# Designing an antibody Fv against a HigA family antidote

The target is an addiction module HigA family antidote from Pseudomonadota.

Target sequence: MSNSLIIKTITEDTTMMHSYPHPGEILKETVFTPLHLSVTDAAERLSMSRVALSRVLNGKAGISPDLALRLEKAGVSTARFWINLQANYDLWLARQHEQPSVRPLQATAA

Starting Fv, numbered sequentially along each chain (heavy, H:, and light, L:): VH: QVQLVQSGAEVKKPGASVKVSCKAFGYDFDGYGIHWVRQAPGQGLEWVGWIIPEVPYTNYAQKFQGRVTMTRDTSISTAYMELSRLRSDDTAVYYCARDDMQLIKLDIWGQGTMVTVSS VL: DIQMTQSPSSVSASVGDRVTIACRASESIVSYLNWYQQRPGKAPQLLIYAASTLQSGVPSRFSGSGSGTDFTLTINSLQPEDFATYYCQQSKLYRWTFGGGTKLEIK

The predicted pose of the binder on its target:
């Protein structure tokens, strides 16, 4: 692969840096980075695979309800906070594209 | 009554710092974002940055990176914005505003804090 | 950054008139566009979010339309309290930007 393609991909940061924040990025920046947590050690403490945790922290997977509950047990905010943050991100992502035509399921007042 | 109440006006010299407070009433402070928006006299609105108080998580406009710090004290439902190395073009009214984060809107605004930077 | 351009920068109108204010984004913001009203000496107040949805408590004489890059705020049958400055704001990227404002003055 050419270095220019890799450099272009790395420097194309507007959507990542300033998009609606991914819950996994928030978790990394607010908990892992300040505490200097290793992903391996944290995954063990959270009773999950290192690969699964890494995917979350890198924005490749969402925070599941199970992970949200484990974060709460581990003293990291509440499960409801993480679930709501994930839901808001998922809605933001879905609104990036047009939805098909949809007809009302109920009559609406004029 | 949902409201944001800000600290009073400040007069500073160039090179100083200012810290503005924004106290929330009537809602769950940790459930919403807080944005800071400023307005120089006779000018438009300028976004400074925001904080998610629960964690906390912050992100700042590029223009303010390295000079602004946003913090909070959840026990008193208060957000803070500190701007350092002040210069005369930082003279503005600074507003805090609540982001519901679901509908992505600033639905509640503080009354504003005038910060004047003059020699 | 996404630049927001409002036009006109000012407009004179009479009570009862219909006024239209335009806002253009430098790239598509889908429908992530909010409108705010700022009366002299007051904090801004939210009028419209998601391009076309009225905020609770906002009179129905205000309406918003558009998507992508071109957006419009319309005020039907102007009232005395509507003489203010209006700002559009994109919320697609969380490096939010505002339009330059449109001052609506009494004729």
């Amino acid at each position: 692969m050419s270095n220019s393609l890799i450099i272009k991909t790395i420097t194309e940061d507007t959507t990542m840096m300033h998009s609606y924040p991914h819950p996994g990025e928030i978790l990394k920046e607010t908990v892992f980075t300040p505490l200097h947590l290793s992903v391996t050690d944290a995954a063990e403490r959270l009773s999950m695979s290192r690969v699964a945790l890494s995917r979350v922290l890198n924005g490749k997977a969402g925070i599941s309800p199970d992970l949200a509950l484990r974060l709460e047990k581990a003293g990291v905010s509440t499960a409801r906070f993480w679930i709501n943050l994930q839901a808001n991100y998922d809605l933001w992502l879905a609104r990036q594209h047009e939805q098909p035509s949809v007809r009302p399921l109920q009559a609406t007042a004029a | 009554q949902v409201q944001l109440v800000q600290s009073g006006a400040e007069v500073k010299k160039p090179g100083a710092s200012v810290k503005v407070s924004c106290k929330a009433f009537g809602y769950d402070f940790d459930g919403y974002g807080i944005h800071w928006v400023r307005q120089a006299p006779g000018q438009g609105l300028e976004w400074v940055g925001w904080i998610i108080p629960e964690v906390p998580y912050t992100n700042y406009a590029q223009k303010f990176q390295g000079r602004v710090t946003m913090t909070r004290d959840t026990s008193i439902s208060t957000a803070y914005m500190e701007l350092s190395r002040l210069r005369s073009d930082d003279t503005a009214v600074y507003y805090c505003a609540r982001d519901d984060m679901q509908l992505i809107k600033l639905d509640i605004w503080g009354q504003g804090t005038m910060v004047t930077v003059s020699s | 950054d996404i630049q927001m351009t409002q036009s006109p920068s000012s407009v004179s109108a009479s009570v009862g008139d219909r006024v239209t204010i335009a806002c253009r984004a430098s790239e598509s913001i889908v429908s992530y566009l909010n409108w705010y009203q700022q009366r002299p000496g007051k904090a801004p107040q939210l009028l419209i979010y998601a391009a076309s949805t009225l905020q609770s408590g906002v009179p129905s004489r205000f309406s918003g339309s558009g998507s992508g890059t071109d957006f419009t705020l319309t005020i039907n049958s102007l009232q005395p309290e509507d003489f203010a400055t209006y700002y559009c704001q994109q919320s697609k990227l969380y490096r939010w930007t505002f339009g330059g404002g449109t001052k609506l003055e009494i004729k």

All structures and binding effects here are computed rather than measured, so they may be mistaken.

## 1. L:Y32F

L:Y32 lies against target W92 and R95 and hydrogen-bonds to Q96 and the W92 backbone. Would phenylalanine make the binder better?

Prediction: Probably, yes, and this candidate becomes the working design. The hydrogen bonds go, but the ring rests against W92, R95 and Q96, suggesting that packing matters more here than the hydroxyl.

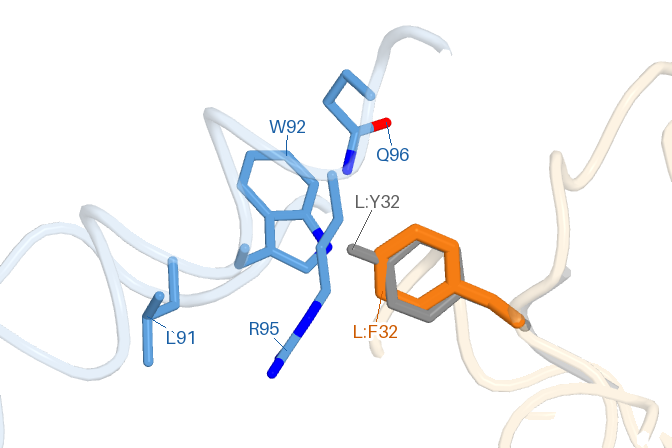
L:Y32F with target L91, W92, R95 and Q96, showing the old side chain in gray, the new in orange and the target in blue. Here and below, any dashes link polar atoms that lie close in one sampled model; the discussion ignores those that don't recur across predictions.

## 2. H:I52R

H:I52 sits against target F81. Is there any binding penalty from arginine?

Prediction: Yes, a large one, so isoleucine stays. The candidate cannot be placed reliably on the target. A long, charged side chain plausibly suits this hydrophobic contact poorly.

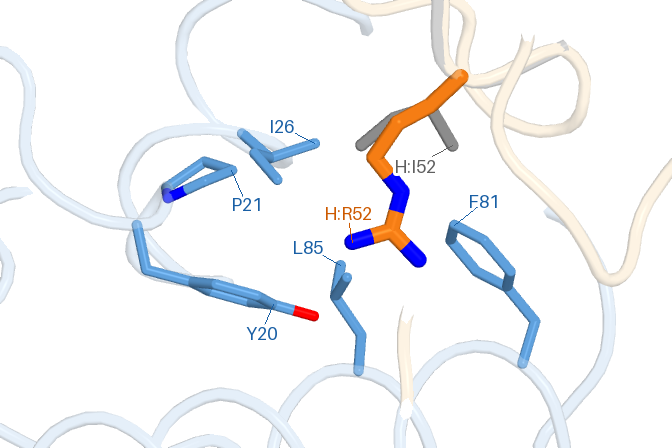
H:I52R overlaid on the working design's pose, with target Y20, P21, I26, F81 and L85.

## 3. H:Y57T and H:Q102W

H:Y57 covers target P21, I26 and T30, while the H:Q102 backbone hydrogen-bonds to target R95. Could you say whether threonine and tryptophan, respectively, favor binding?

Prediction: No, the pair is strongly unfavorable and is dropped. No dependable pose emerges. Lost aromatic packing or the added bulk of tryptophan could be responsible.

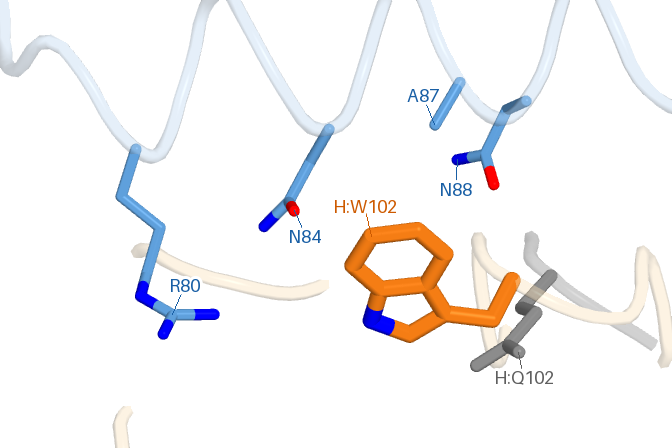
H:Q102W with target R80, N84, A87 and N88.

## 4. H:Q102E and L:K92R

Through their backbones, H:Q102 hydrogen-bonds to target R95 and L:K92 to target W92. Can these changes be regarded as beneficial?

Prediction: Yes, and both join the working design. The backbone bonds persist, and L:R92 adds a hydrogen bond to target Q96. That bond may help, as may glutamate's negative charge near target R95, but their effects cannot be separated.

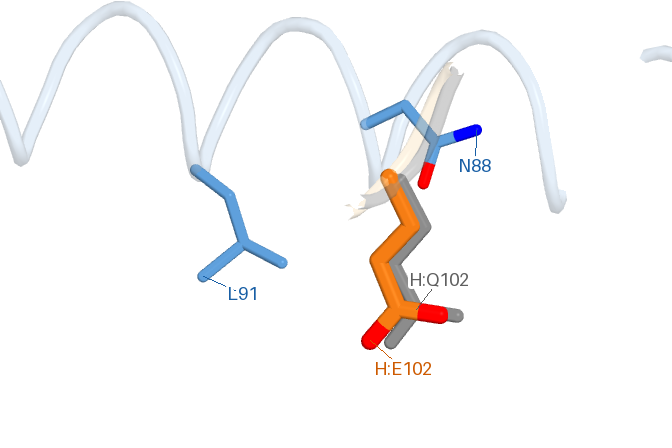
H:Q102E with target N88 and L91.

## 5. L:R95S

L:R95 leans on target H18 and hydrogen-bonds to it. Would serine improve the binder?

Prediction: Probably not; it looks about the same and is not kept. Serine only grazes target M17 and H18. However, H:N59 now packs against H18 and bonds to it, and L:L93 meets M17, perhaps offsetting the loss.

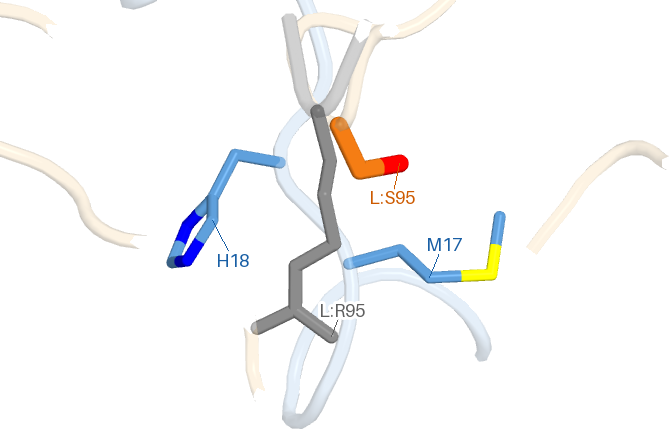
L:R95S with target M17 and H18.

## 6. L:R92Y and L:Y94T

L:R92 hydrogen-bonds to target W92 and Q96. L:Y94 pairs backbones with target H18 and rests on Y20. Do these changes cost any binding?

Prediction: Yes, a great deal, and neither is kept. L:Y92 still reaches Q96, but its backbone pairs with target S19. L:T94 bonds to the M17 and H18 backbones, and both it and H:I104 lack the earlier Y20 contact. The rearranged hydrogen bonds seem a poor substitute for that packing.

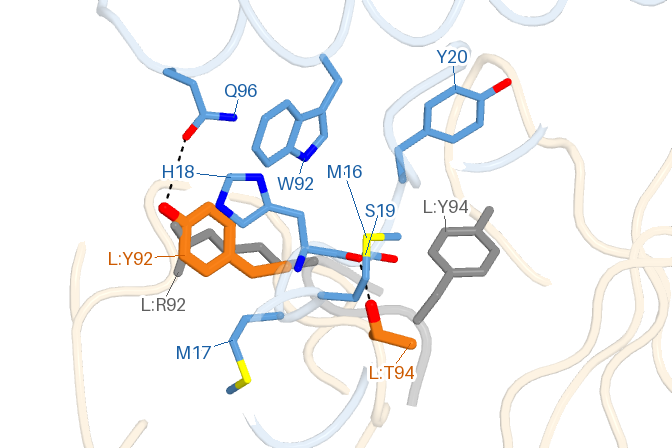
L:R92Y and L:Y94T with target M16 through Y20, W92 and Q96.

## 7. L:F32S and L:Y94T

L:F32 contacts target W92, R95 and Q96, while L:Y94 engages H18 and Y20. Would you call small polar replacements favorable?

Prediction: No, they are highly unfavorable, and both rings stay. L:S32 scarcely reaches Q96. L:T94 bonds to the H18 and S19 backbones but leaves Y20, and L:R95 stops packing against H18. Although H:I104 gains target W92, the lost aromatic surface probably outweighs it.

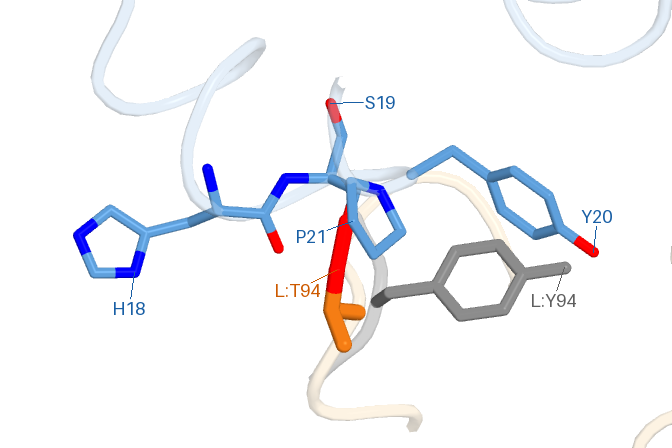
L:Y94T with target H18, S19, Y20 and P21.

## 8. H:N59Q and L:R95P

H:N59 only brushes target M17 and H18, whereas L:R95 packs against H18 and hydrogen-bonds to it. Can glutamine and proline benefit engagement?

Prediction: Yes, they are beneficial together, and both enter the working design. Neither touches the target much, but L:I2 and L:L93 now meet M17, and H:I104 reaches target W92. The benefit may be indirect, perhaps through proline restraining its loop, though neither change is tested alone.

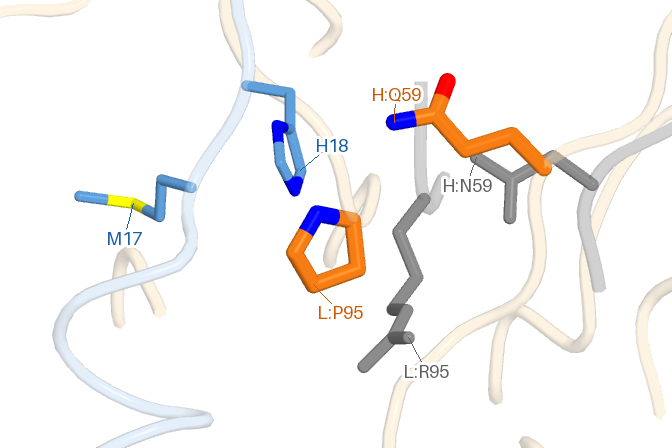
H:N59Q and L:R95P with target M17 and H18.

## 9. H:Y57R and L:L93E

H:Y57 lies across target P21, I26 and T30, and L:L93 touches M17. Would charged replacements make a better binder?

Prediction: Probably not; it looks far worse and is set aside. H:R57 keeps those neighbors and adds a salt bridge to target E29, while the L:E93 backbone bonds to S19. Yet M17 loses its packing partners, and H:V55 leaves target I26 and W82. The polar gains apparently cannot repay the hydrophobic losses.

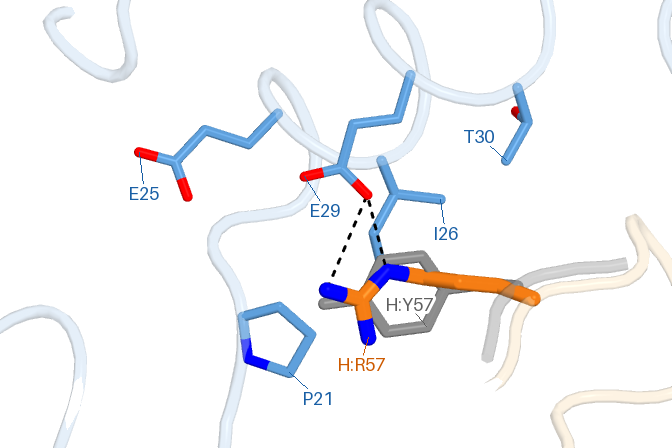
H:Y57R with target P21, E25, I26, E29 and T30.

## 10. L:L93S

L:L93 makes a nonpolar contact with target M17. Any binding penalty from serine?

Prediction: Yes, a penalty, so leucine remains. Serine hydrogen-bonds to the M17 backbone instead, L:I2 loses M17, and L:R92 loses its backbone bond to target W92. Methionine's greasy side chain likely prefers a hydrophobic neighbor.

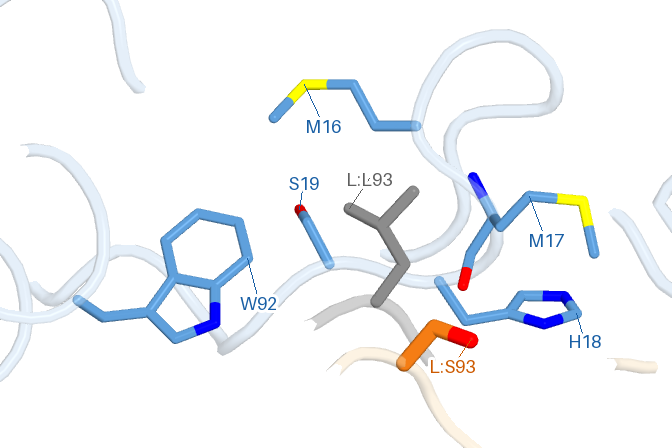
L:L93S with target M16 through S19 and W92.

## 11. L:R92K and L:Y94P

L:R92 bonds to target W92 and Q96. L:Y94 lies along target H18, S19 and Y20, pairing backbones with H18. Might lysine and proline be favorable here?

Prediction: No, the pair is very unfavorable and is discarded. Lysine loses Q96. Proline keeps a bond to H18 but misses Y20, and it has no backbone NH to donate. H:E102 trades its backbone bond to target R95 for a salt bridge, while H:V55 loses I26 and H:I104 loses W92. Reduced packing may again dominate.

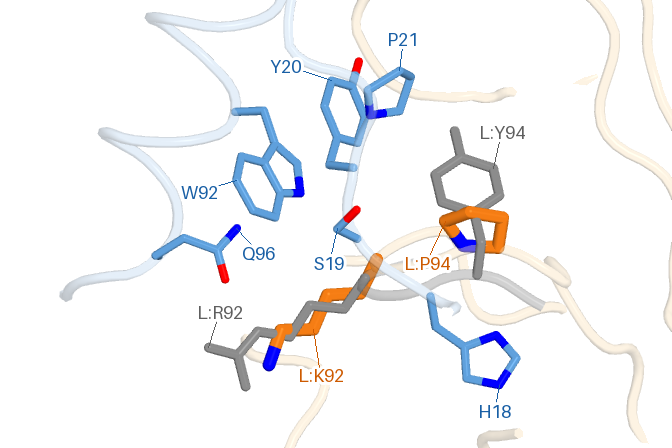
L:R92K and L:Y94P with target H18 through P21, W92 and Q96.

## 12. H:I104H and L:L93T

H:I104 spans target Y20 and W92, and L:L93 meets M17. Can histidine and threonine be considered beneficial?

Prediction: No, they are severely detrimental together and are not adopted. Histidine keeps Y20 and bonds to the target S19 backbone but loses W92. Threonine retains M17, though L:I2 does not. Light-chain hydrogen bonds move from target W92 and H18 toward S19, suggesting that the more polar pair disturbs the fit.

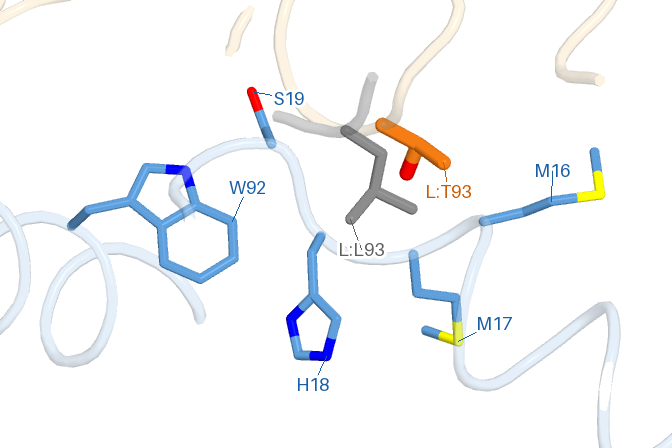
L:L93T with target M16 through S19 and W92.

## 13. H:L103T

H:L103 makes only glancing contact with target R95. Would threonine make the binder better?

Prediction: Probably not; it looks essentially unchanged, and the working design stands. Threonine also just skims R95, so this side chain likely contributes little. A new H:M101 backbone bond to target N88 brings no evident gain.

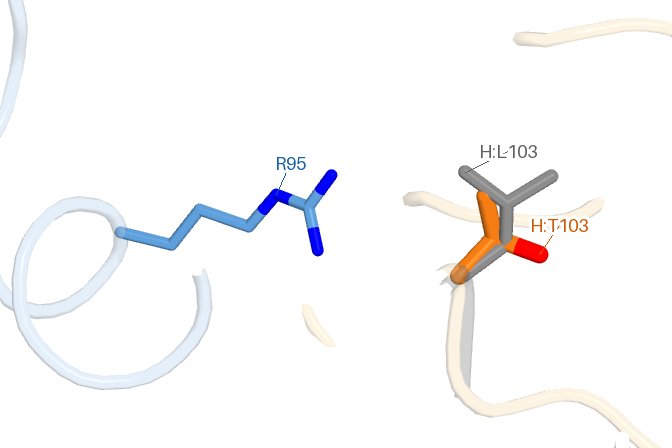
H:L103T with target R95.

## 14. L:Y94R

L:Y94 covers target H18, S19 and Y20. Does arginine carry a binding penalty?

Prediction: Yes, it does, so tyrosine stays. Arginine keeps a backbone bond to H18 but lacks the ring's packing. H:Y57 gains target E29, while H:V55 loses I26, and L:I2 and L:L93 lose M17. A flat aromatic ring appears to fit this loop better than a flexible, charged chain.

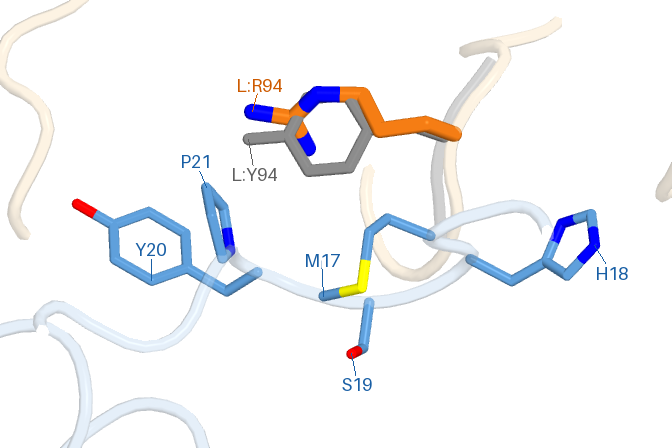
L:Y94R with target M17 through P21.

## 15. H:E102D and L:R92G

The H:E102 backbone bonds to target R95, and L:R92 bonds to W92 and Q96. Could you say whether smaller residues favor binding?

Prediction: No, this pair is strongly unfavorable and is left out. The pose shifts: H:D102 hardly reaches target Y20 and N88, while L:G92 and its neighbors make backbone bonds to S19. L:Y94 loses its backbone pairing with H18. Glycine's flexibility or aspartate's shorter reach could unsettle the loops.

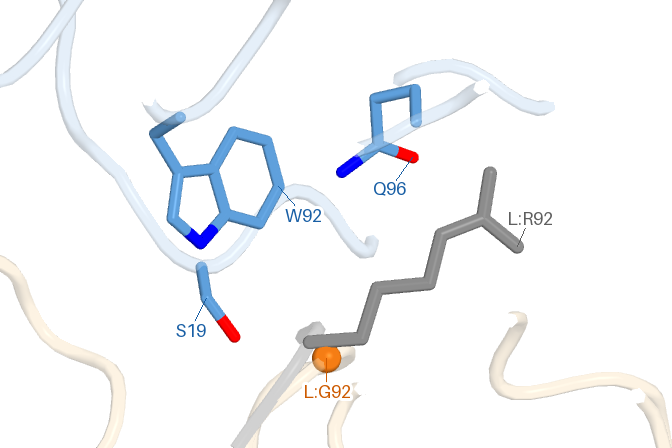
L:R92G with target S19, W92 and Q96.

## The resulting design and what the target wants

Candidate 8 is the best overall, carrying H:N59Q, H:Q102E, L:Y32F, L:K92R and L:R95P. It is predicted to bind far better than the start, with a confidently modelled interface.

Final sequence: VH: QVQLVQSGAEVKKPGASVKVSCKAFGYDFDGYGIHWVRQAPGQGLEWVGWIIPEVPYTQYAQKFQGRVTMTRDTSISTAYMELSRLRSDDTAVYYCARDDMELIKLDIWGQGTMVTVSS VL: DIQMTQSPSSVSASVGDRVTIACRASESIVSFLNWYQQRPGKAPQLLIYAASTLQSGVPSRFSGSGSGTDFTLTINSLQPEDFATYYCQQSRLYPWTFGGGTKLEIK

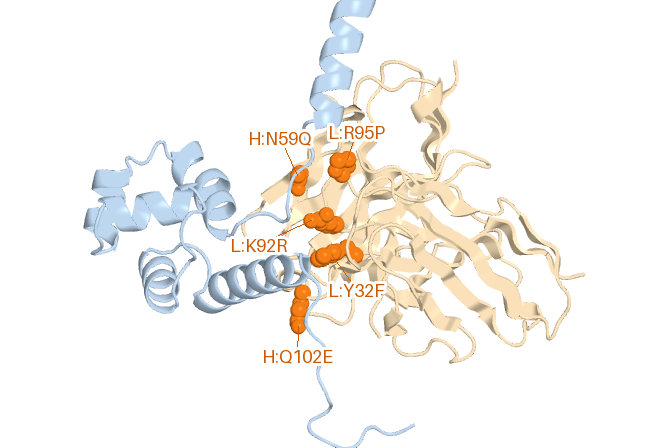
The final complex, with the target pale blue, the binder pale orange and the changed side chains as orange spheres.

The predictions favor aromatic rings at L:F32, against target W92, R95 and Q96, and at L:Y94, along target H18 through Y20. They favor aliphatic side chains at L:L93, which joins L:I2 on target M17, and at H:I104, against target Y20 and W92.

They also favor keeping H:I52, H:V55 and H:Y57 on the largely hydrophobic patch of target P21, I26, T30, F81 and W82. H:W50 touches P21 and H:E54 bonds to target S77, although these, like H:V55, are never varied.

H:E102 with L:R92, whose long side chain can reach target Q96, is supported as a pair, as is H:Q59 with L:P95. Positions L:95 and H:103 tolerate small polar residues. At the main contacts, the predictions argue against trading packing for charges or hydrogen bonds, even when the new bonds appear to form.